# Point edits to a nanobody against a ribosomal subunit interface protein

The target is a ribosomal subunit interface protein from unclassified Betaproteobacteria, possibly a single domain of it.

Target sequence: MEPDSIRALIEHQSAELRALFPQITDCHSALEQWSEDGERRHSLWLDIRWPQRQALVSGPALHDAQAAVDAAFRLARERVAPTARA

Starting nanobody, numbered sequentially like the target: QVQLVESGGGLVQAGGSLRLSCAASRSSLLIFRMGWYRQAPGKQRELVADIKIDGSTNYADSVKGRFTIARDNAKNTAYLQMNSLKPEDTAVYYCNANAGDYISENLWGQGTQVTVSS

Predicted complex (target, then binder):
């Protein structure tokens, strides 16, 4: 996946997360990439904040960058959803 | 441009303590990992300790129980408390960080000398 496509995916997923949980004040991301045993790995870090709360996500290490981004945002939704219902 | 500002270090007697600090200045980047490597003359640079933004830590076996790493996420600053120092800990200590805005980077400080006299 090209870098511009990864940025667009992250921006889209971040916008959807913020639309679902309007209390979110900040959502920062960093895609970590490395090679392990000759295979590329990707893991997305997310730092999601809302008043006096924080969800930090270390997404799973996957060879497909789009899958890594999607998985991290699924985890983010799970971590924010319980506090949003309260 | 993110810069790592290091402080601490110096000369200390064996059994003494030092505290290193490393701050990431002017950063809007997510700094998901901060830590230190060290390099003694004629040796390979080795990981000493690191800490991720979620608070999880990793230590080299040679420093476990003696060194403690912590970070202040609001200040993007990491601290390495070095207790029970040994002459073998003598090295240049380099702050290292992984930070990104979408794609991550690997950042290095200029290094701080730690000298432990016997």
């Amino acid at each position: 996946m090209e870098p511009d496509s990864i940025r667009a995916l992250i921006e889209h997923q971040s916008a959807e997360l913020r639309a679902l949980f309007p209390q979110i004040t900040d959502c920062h991301s960093a895609l970590e990439q490395w090679s392990e045993d000759g295979e590329r790995r990707h893991s997305l870090w997310l730092d999601i904040r809302w008043p006096q709360r924080q969800a930090l996500v270390s997404g799973p290490a996957l060879h497909d960058a789009q899958a890594a981004v999607d998985a991290a945002f699924r985890l983010a939704r799970e971590r924010v959803a319980p506090t949003a219902r309260a | 441009q993110v810069q790592l500002v290091e402080s601490g270090g110096g000369l200390v007697q064996a059994g003494g303590s030092l505290r290193l600090s490393c701050a990431a200045s002017r950063s809007s980047l997510l700094i998901f990992r901060m830590g230190w490597y060290r390099q003694a003359p004629g040796k390979q640079r080795e990981l000493v300790a690191d800490i991720k933004i979620d608070g999880s830590t990793n230590y080299a076996d040679s420093v476990k129980g003696r060194f403690t790493i912590a970070r202040d996420n609001a200040k993007n600053t990491a601290y390495l408390q070095m207790n029970s120092l040994k002459p073998e800990d003598t090295a240049v200590y380099y702050c290292n960080a992984n930070a990104g805005d979408y794609i991550s980077e690997n950042l290095w400080g200029q290094g701080t000398q730690v000298t432990v006299s016997s």

Every structure and binding effect here is computed, and none is measured.

1. L to A at position 30 is worth a look, because it is predicted to impair binding severely. In the parent, our best design at any given point, this CDR1 leucine lies against the target's strand residues H28, S29, A30, W45 and D47. With alanine, no reliable pose emerges, probably because a methyl group cannot cover that patch. We keep leucine.

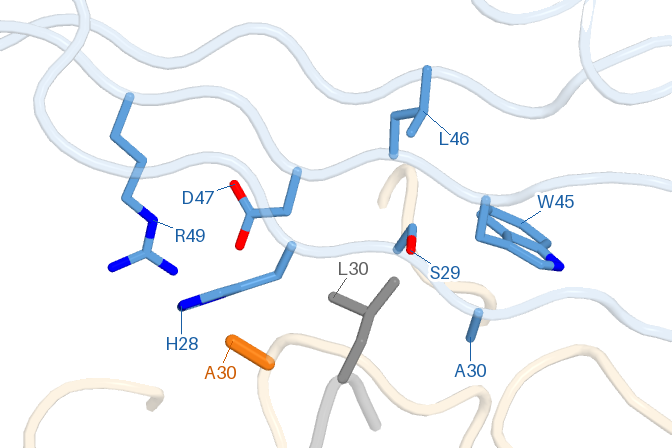
L to A at position 30, laid onto the parent's pose near target H28, A30, W45 and D47, with the old side chain gray, the new one orange and target residues blue. The close-ups each come from a single predicted structure, whose polar contacts are dashed; a bond that most other predictions lack is treated as absent in the text.

2. Against the target, the mutant with F to L at position 32 is predicted to perform better than the parent. Both side chains reach from CDR1 to target A30, E32 and W45, while the binder's K52 loses its contact with W45. The contacts don't explain the gain, though a smaller, more flexible hydrophobe may settle in more comfortably. This mutant becomes the parent.

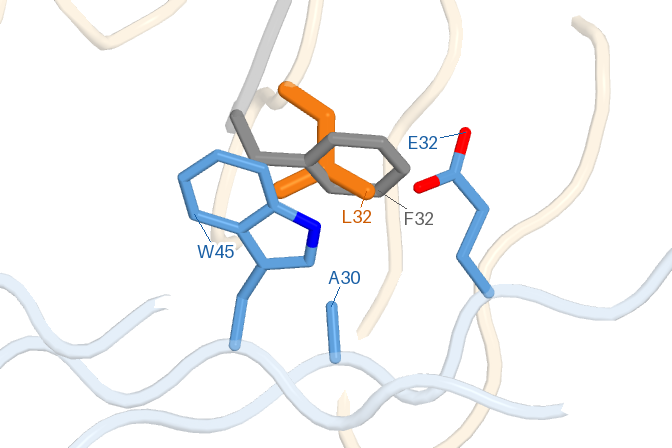
F to L at position 32, with target A30, E32 and W45.

3. Next we evaluate I to V at position 53, and the result is modelled as about as tight a binder as the parent. This CDR2 residue touches target W45 and L56 either way, so isoleucine's extra carbon seems to add little. With nothing gained, isoleucine stays.

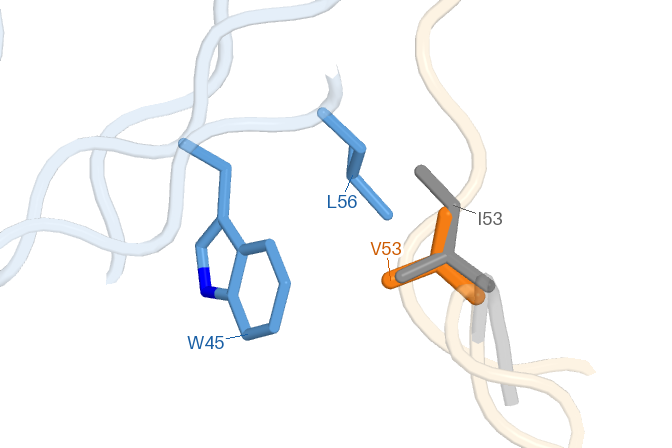
I to V at position 53, with target W45 and L56.

4. G to R at position 100 deserves a look, because it sharply impairs predicted binding. The CDR3 glycine only grazes target S29 and A30, and the arginine mutant cannot be placed with confidence. There may be no room for a long, charged side chain, or the loop may need a backbone shape that glycine allows. Glycine remains.

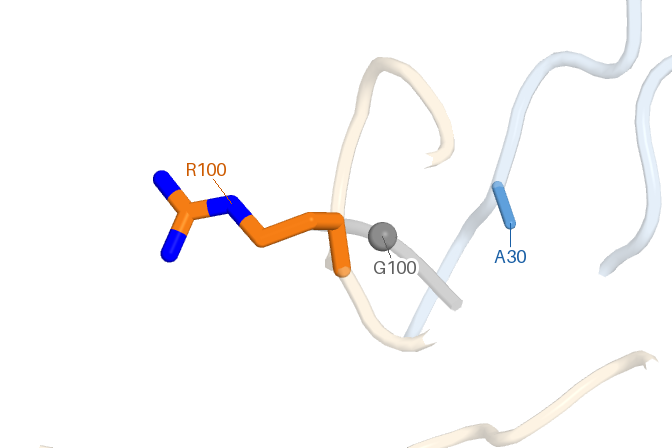
G to R at position 100, with target A30.

5. With L to F at position 30, the mutant is expected to perform worse than the parent. Phenylalanine meets the same target residues as leucine: H28, S29, A30, W45 and D47. The contacts alone don't account for the drop, but a flat, rigid ring may fit this surface less well. We stay with leucine.

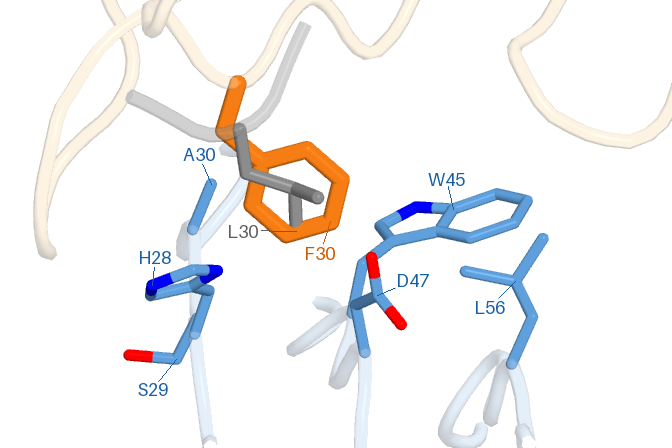
L to F at position 30, with target H28, S29, A30, W45, D47 and L56.

6. Now we evaluate L to H at position 30, and the model gives a far looser binder than the parent. Leucine's packing across the target's strands gives way to no dependable pose at all. Histidine is both a ring and polar, so it plausibly adds the cost of shedding water to an awkward shape. The edit is dropped.

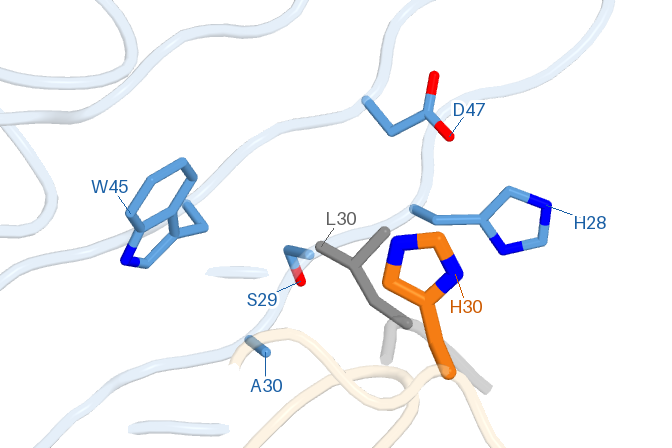
L to H at position 30, with target H28, S29, A30, W45 and D47.

7. I to L at position 103 merits attention, because it is computed to weaken binding greatly. The CDR3 isoleucine just brushes target L31 and Q33, whereas leucine rests against P3, I6 and L31. More contact thus comes with a poorer result, which the contacts don't explain. Perhaps isoleucine's branch near the backbone helps keep this stretch extended. We retain it.

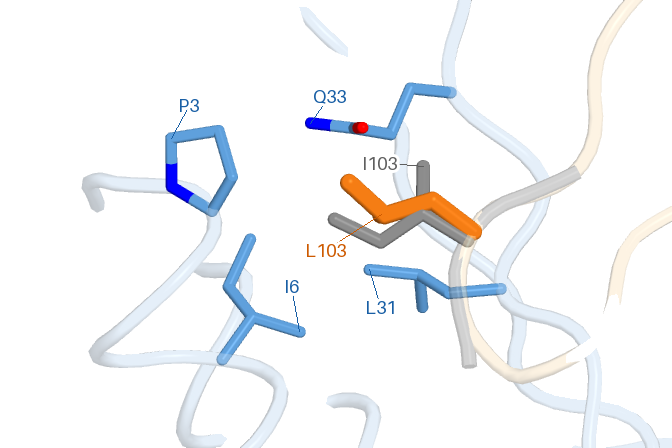
I to L at position 103, with target P3, I6, L31 and Q33.

8. The mutant carrying S to G at position 104 is predicted to do worse than the parent. This CDR3 serine makes hydrogen bonds to the backbone of target L31 through both its own backbone and its side chain, and glycine keeps only the backbone link. Elsewhere, binder R33 gains a salt bridge with target E32, and binder D54 meets target W45. Glycine's flexibility may loosen the backbone pairing enough to outweigh these additions. Serine stays.

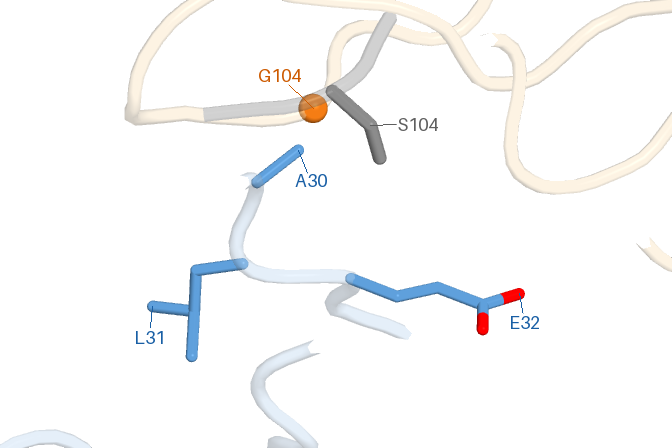
S to G at position 104, with target A30, L31 and E32.

9. Here we evaluate S to A at position 104, and the predicted result is a tighter binder than the parent. Like glycine, alanine gives up the side-chain hydrogen bond to target L31 and keeps the backbone one. So the hydroxyl appears dispensable, while a small side chain may steady the backbone without having to shed water. We carry alanine forward.

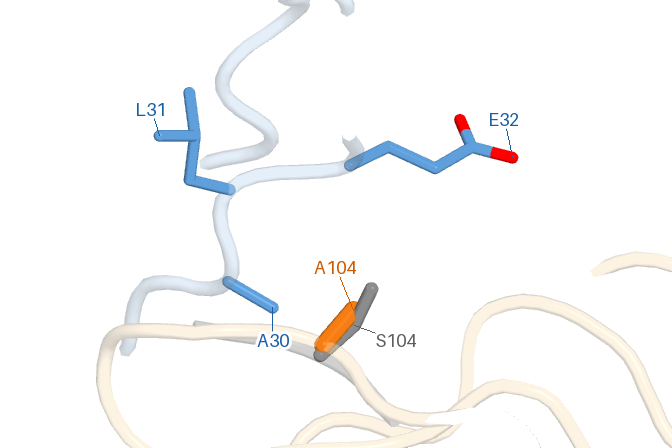
S to A at position 104, with target A30, L31 and E32.

10. L to I at position 30 is worth examining, because it impairs modelled binding. Isoleucine keeps leucine's contacts with target S29, A30, W45 and D47 and adds H28 and L46, but the binder's L32 loses touch with target A30. The two side chains are isomers, so shape is the likely issue: branching closer to the backbone may disturb the neighbouring packing. Leucine is kept.

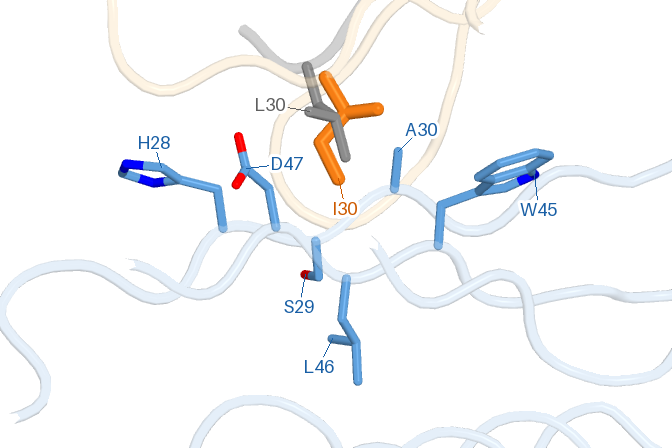
L to I at position 30, with target H28, S29, A30, W45, L46 and D47.

11. Against the target, the Y to P mutant at position 102 is computed to outperform the parent. The CDR3 tyrosine lies against target R7, I10 and E11 and forms backbone hydrogen bonds with S29 and L31. Proline keeps the R7 and I10 contacts and the L31 bond, but leaves E11. Lacking a backbone NH, it touches S29 without bonding to it, and binder L30 also picks up target H28. A compact ring that stiffens the loop may be worth more than the lost bond. This is our new parent.

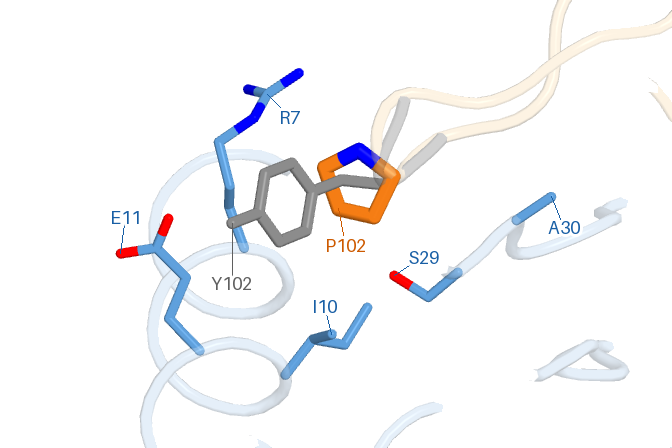
Y to P at position 102, with target R7, I10, E11, S29 and A30.

12. We evaluate P to F at position 102, and the binder is expected to be far looser than the parent. Phenylalanine restores tyrosine's pattern, including the target E11 contact and the S29 backbone bond, while binder L30 loses target H28. Both aromatics trail proline, which suggests that rigidity or compactness matters more here than reach. Proline stays.

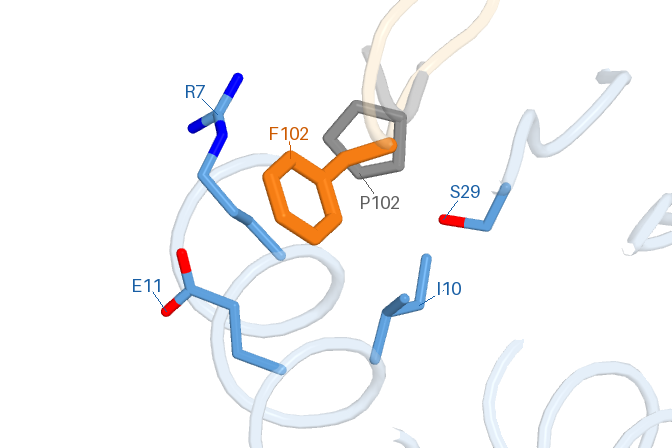
P to F at position 102, with target R7, I10, E11 and S29.

13. L to N at position 30 is instructive, because it is predicted to impair binding heavily. Asparagine trades all of leucine's packing for a hydrogen bond to the backbone of target S29. Binder N98 gains contact with target E32, but binder I53 loses target L56, and binder P102 loses target S29. Though near leucine in size, a polar amide apparently cannot replace its hydrophobic surface. We discard the edit.

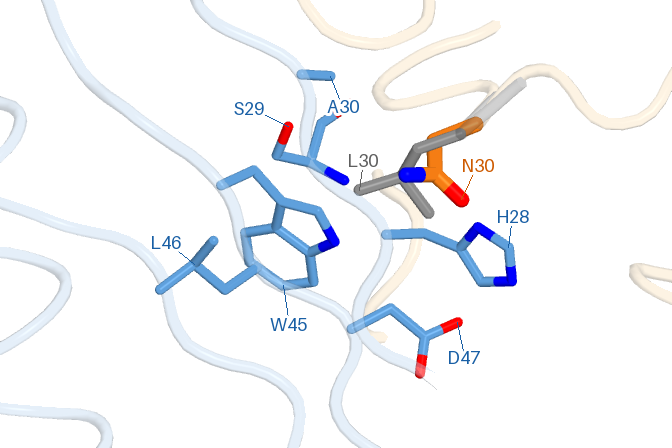
L to N at position 30, with target H28, S29, A30, W45, L46 and D47.

14. With L to S at position 30, the mutant performs far worse than the parent in the model. Where leucine spans the target patch from H28 to D47, serine yields no trustworthy pose. It is small like alanine and polar like asparagine, and probably suffers on both counts. The parent is unchanged.

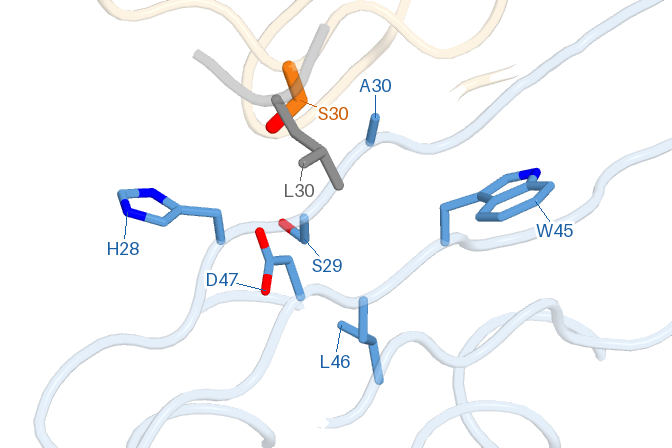
L to S at position 30, with target H28, S29, A30, W45, L46 and D47.

15. Our next edit is I to R at position 53, and it gives a far looser predicted binder than the parent. Arginine still touches target L56 and forms a salt bridge with D47, but it leaves W45 and comes close to the positive charge of target R49. Binder A104 also loses its contact with target E32. Repulsion and lost tryptophan packing, which valine preserves, likely outweigh the salt bridge. We keep isoleucine.

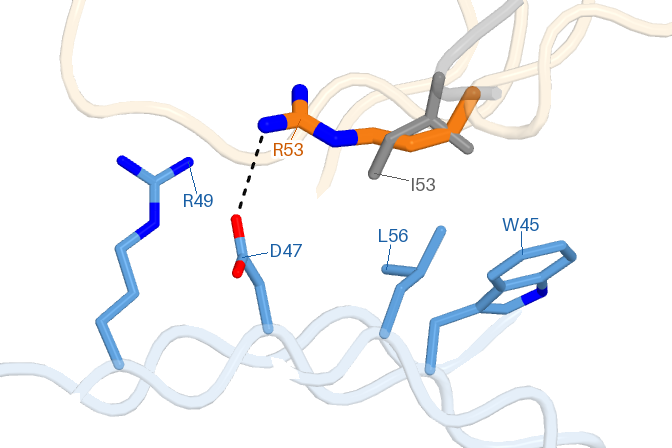
I to R at position 53, with target W45, D47, R49 and L56.

16. A to W at position 104 is worth a look, because it greatly reduces computed binding. The pose shifts, and alanine's backbone bond to target L31 and contact with E32 disappear. Tryptophan instead lies against target R7, I10, S29, A30 and L31, while binder P102 loses R7 and I10, and binder L32 loses target A30. Binder R33 and K52 gain salt bridges with target E32, and binder D54 meets target W45. The bulky ring seems to displace a better arrangement, so alanine remains.

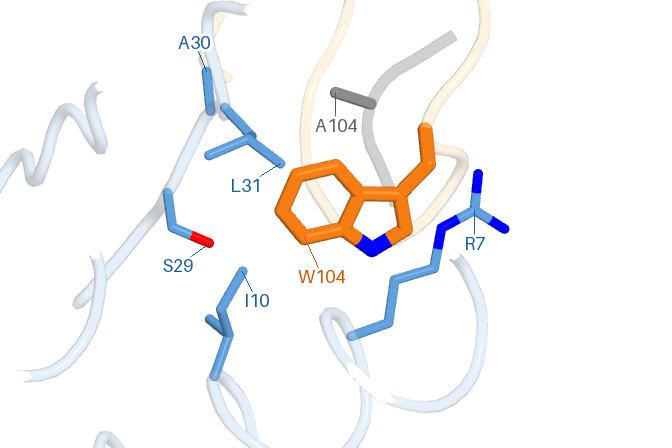
A to W at position 104, with the old binder laid onto the new pose near target R7, I10, S29, A30 and L31.

17. The mutant with L to Q at position 32 is predicted to perform far worse than the parent. Leucine sits against target A30, E32 and W45, whereas glutamine leaves the complex without a convincing pose. Since phenylalanine and leucine both dock here, the site probably needs a nonpolar side chain. We keep leucine.

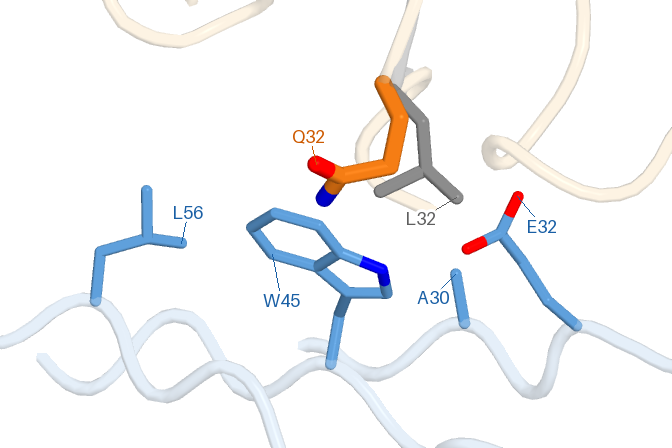
L to Q at position 32, laid onto the parent's pose near target A30, E32, W45 and L56.

The best design overall is mutant 11, which carries F to L at position 32, S to A at position 104 and Y to P at position 102. It is predicted to bind far better than the starting nanobody, with a confidently modelled interface.

Final sequence: QVQLVESGGGLVQAGGSLRLSCAASRSSLLILRMGWYRQAPGKQRELVADIKIDGSTNYADSVKGRFTIARDNAKNTAYLQMNSLKPEDTAVYYCNANAGDPIAENLWGQGTQVTVSS

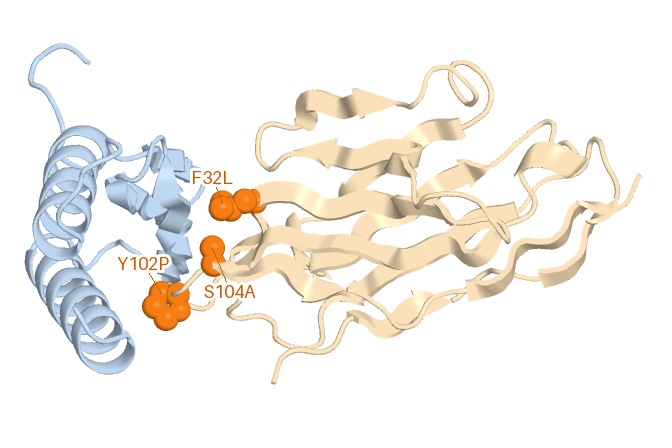
The whole final complex, with the target pale blue, the binder pale orange and side chains that differ from the start as orange spheres.

So what does this target want? The predictions favor moderately sized hydrophobic side chains over the strands around target A30 and W45. Binder position 30 prefers leucine to every alternative tried, position 32 prefers leucine to phenylalanine or glutamine, and position 53 accepts isoleucine or valine against target W45 and L56.

In CDR3, the predictions favor a compact segment that pairs with the backbone of target L31. That means proline at 102 against the helix residues R7 and I10, isoleucine at 103 and alanine at 104, with glycine retained at 100.

They argue against polar side chains at 30 and 32, arginine at 53 or 100, aromatics at 102, and either glycine or tryptophan at 104. They also caution against swapping leucine and isoleucine at 30 or 103. On this surface, an extra contact, hydrogen bond or salt bridge is no guarantee of tighter predicted binding.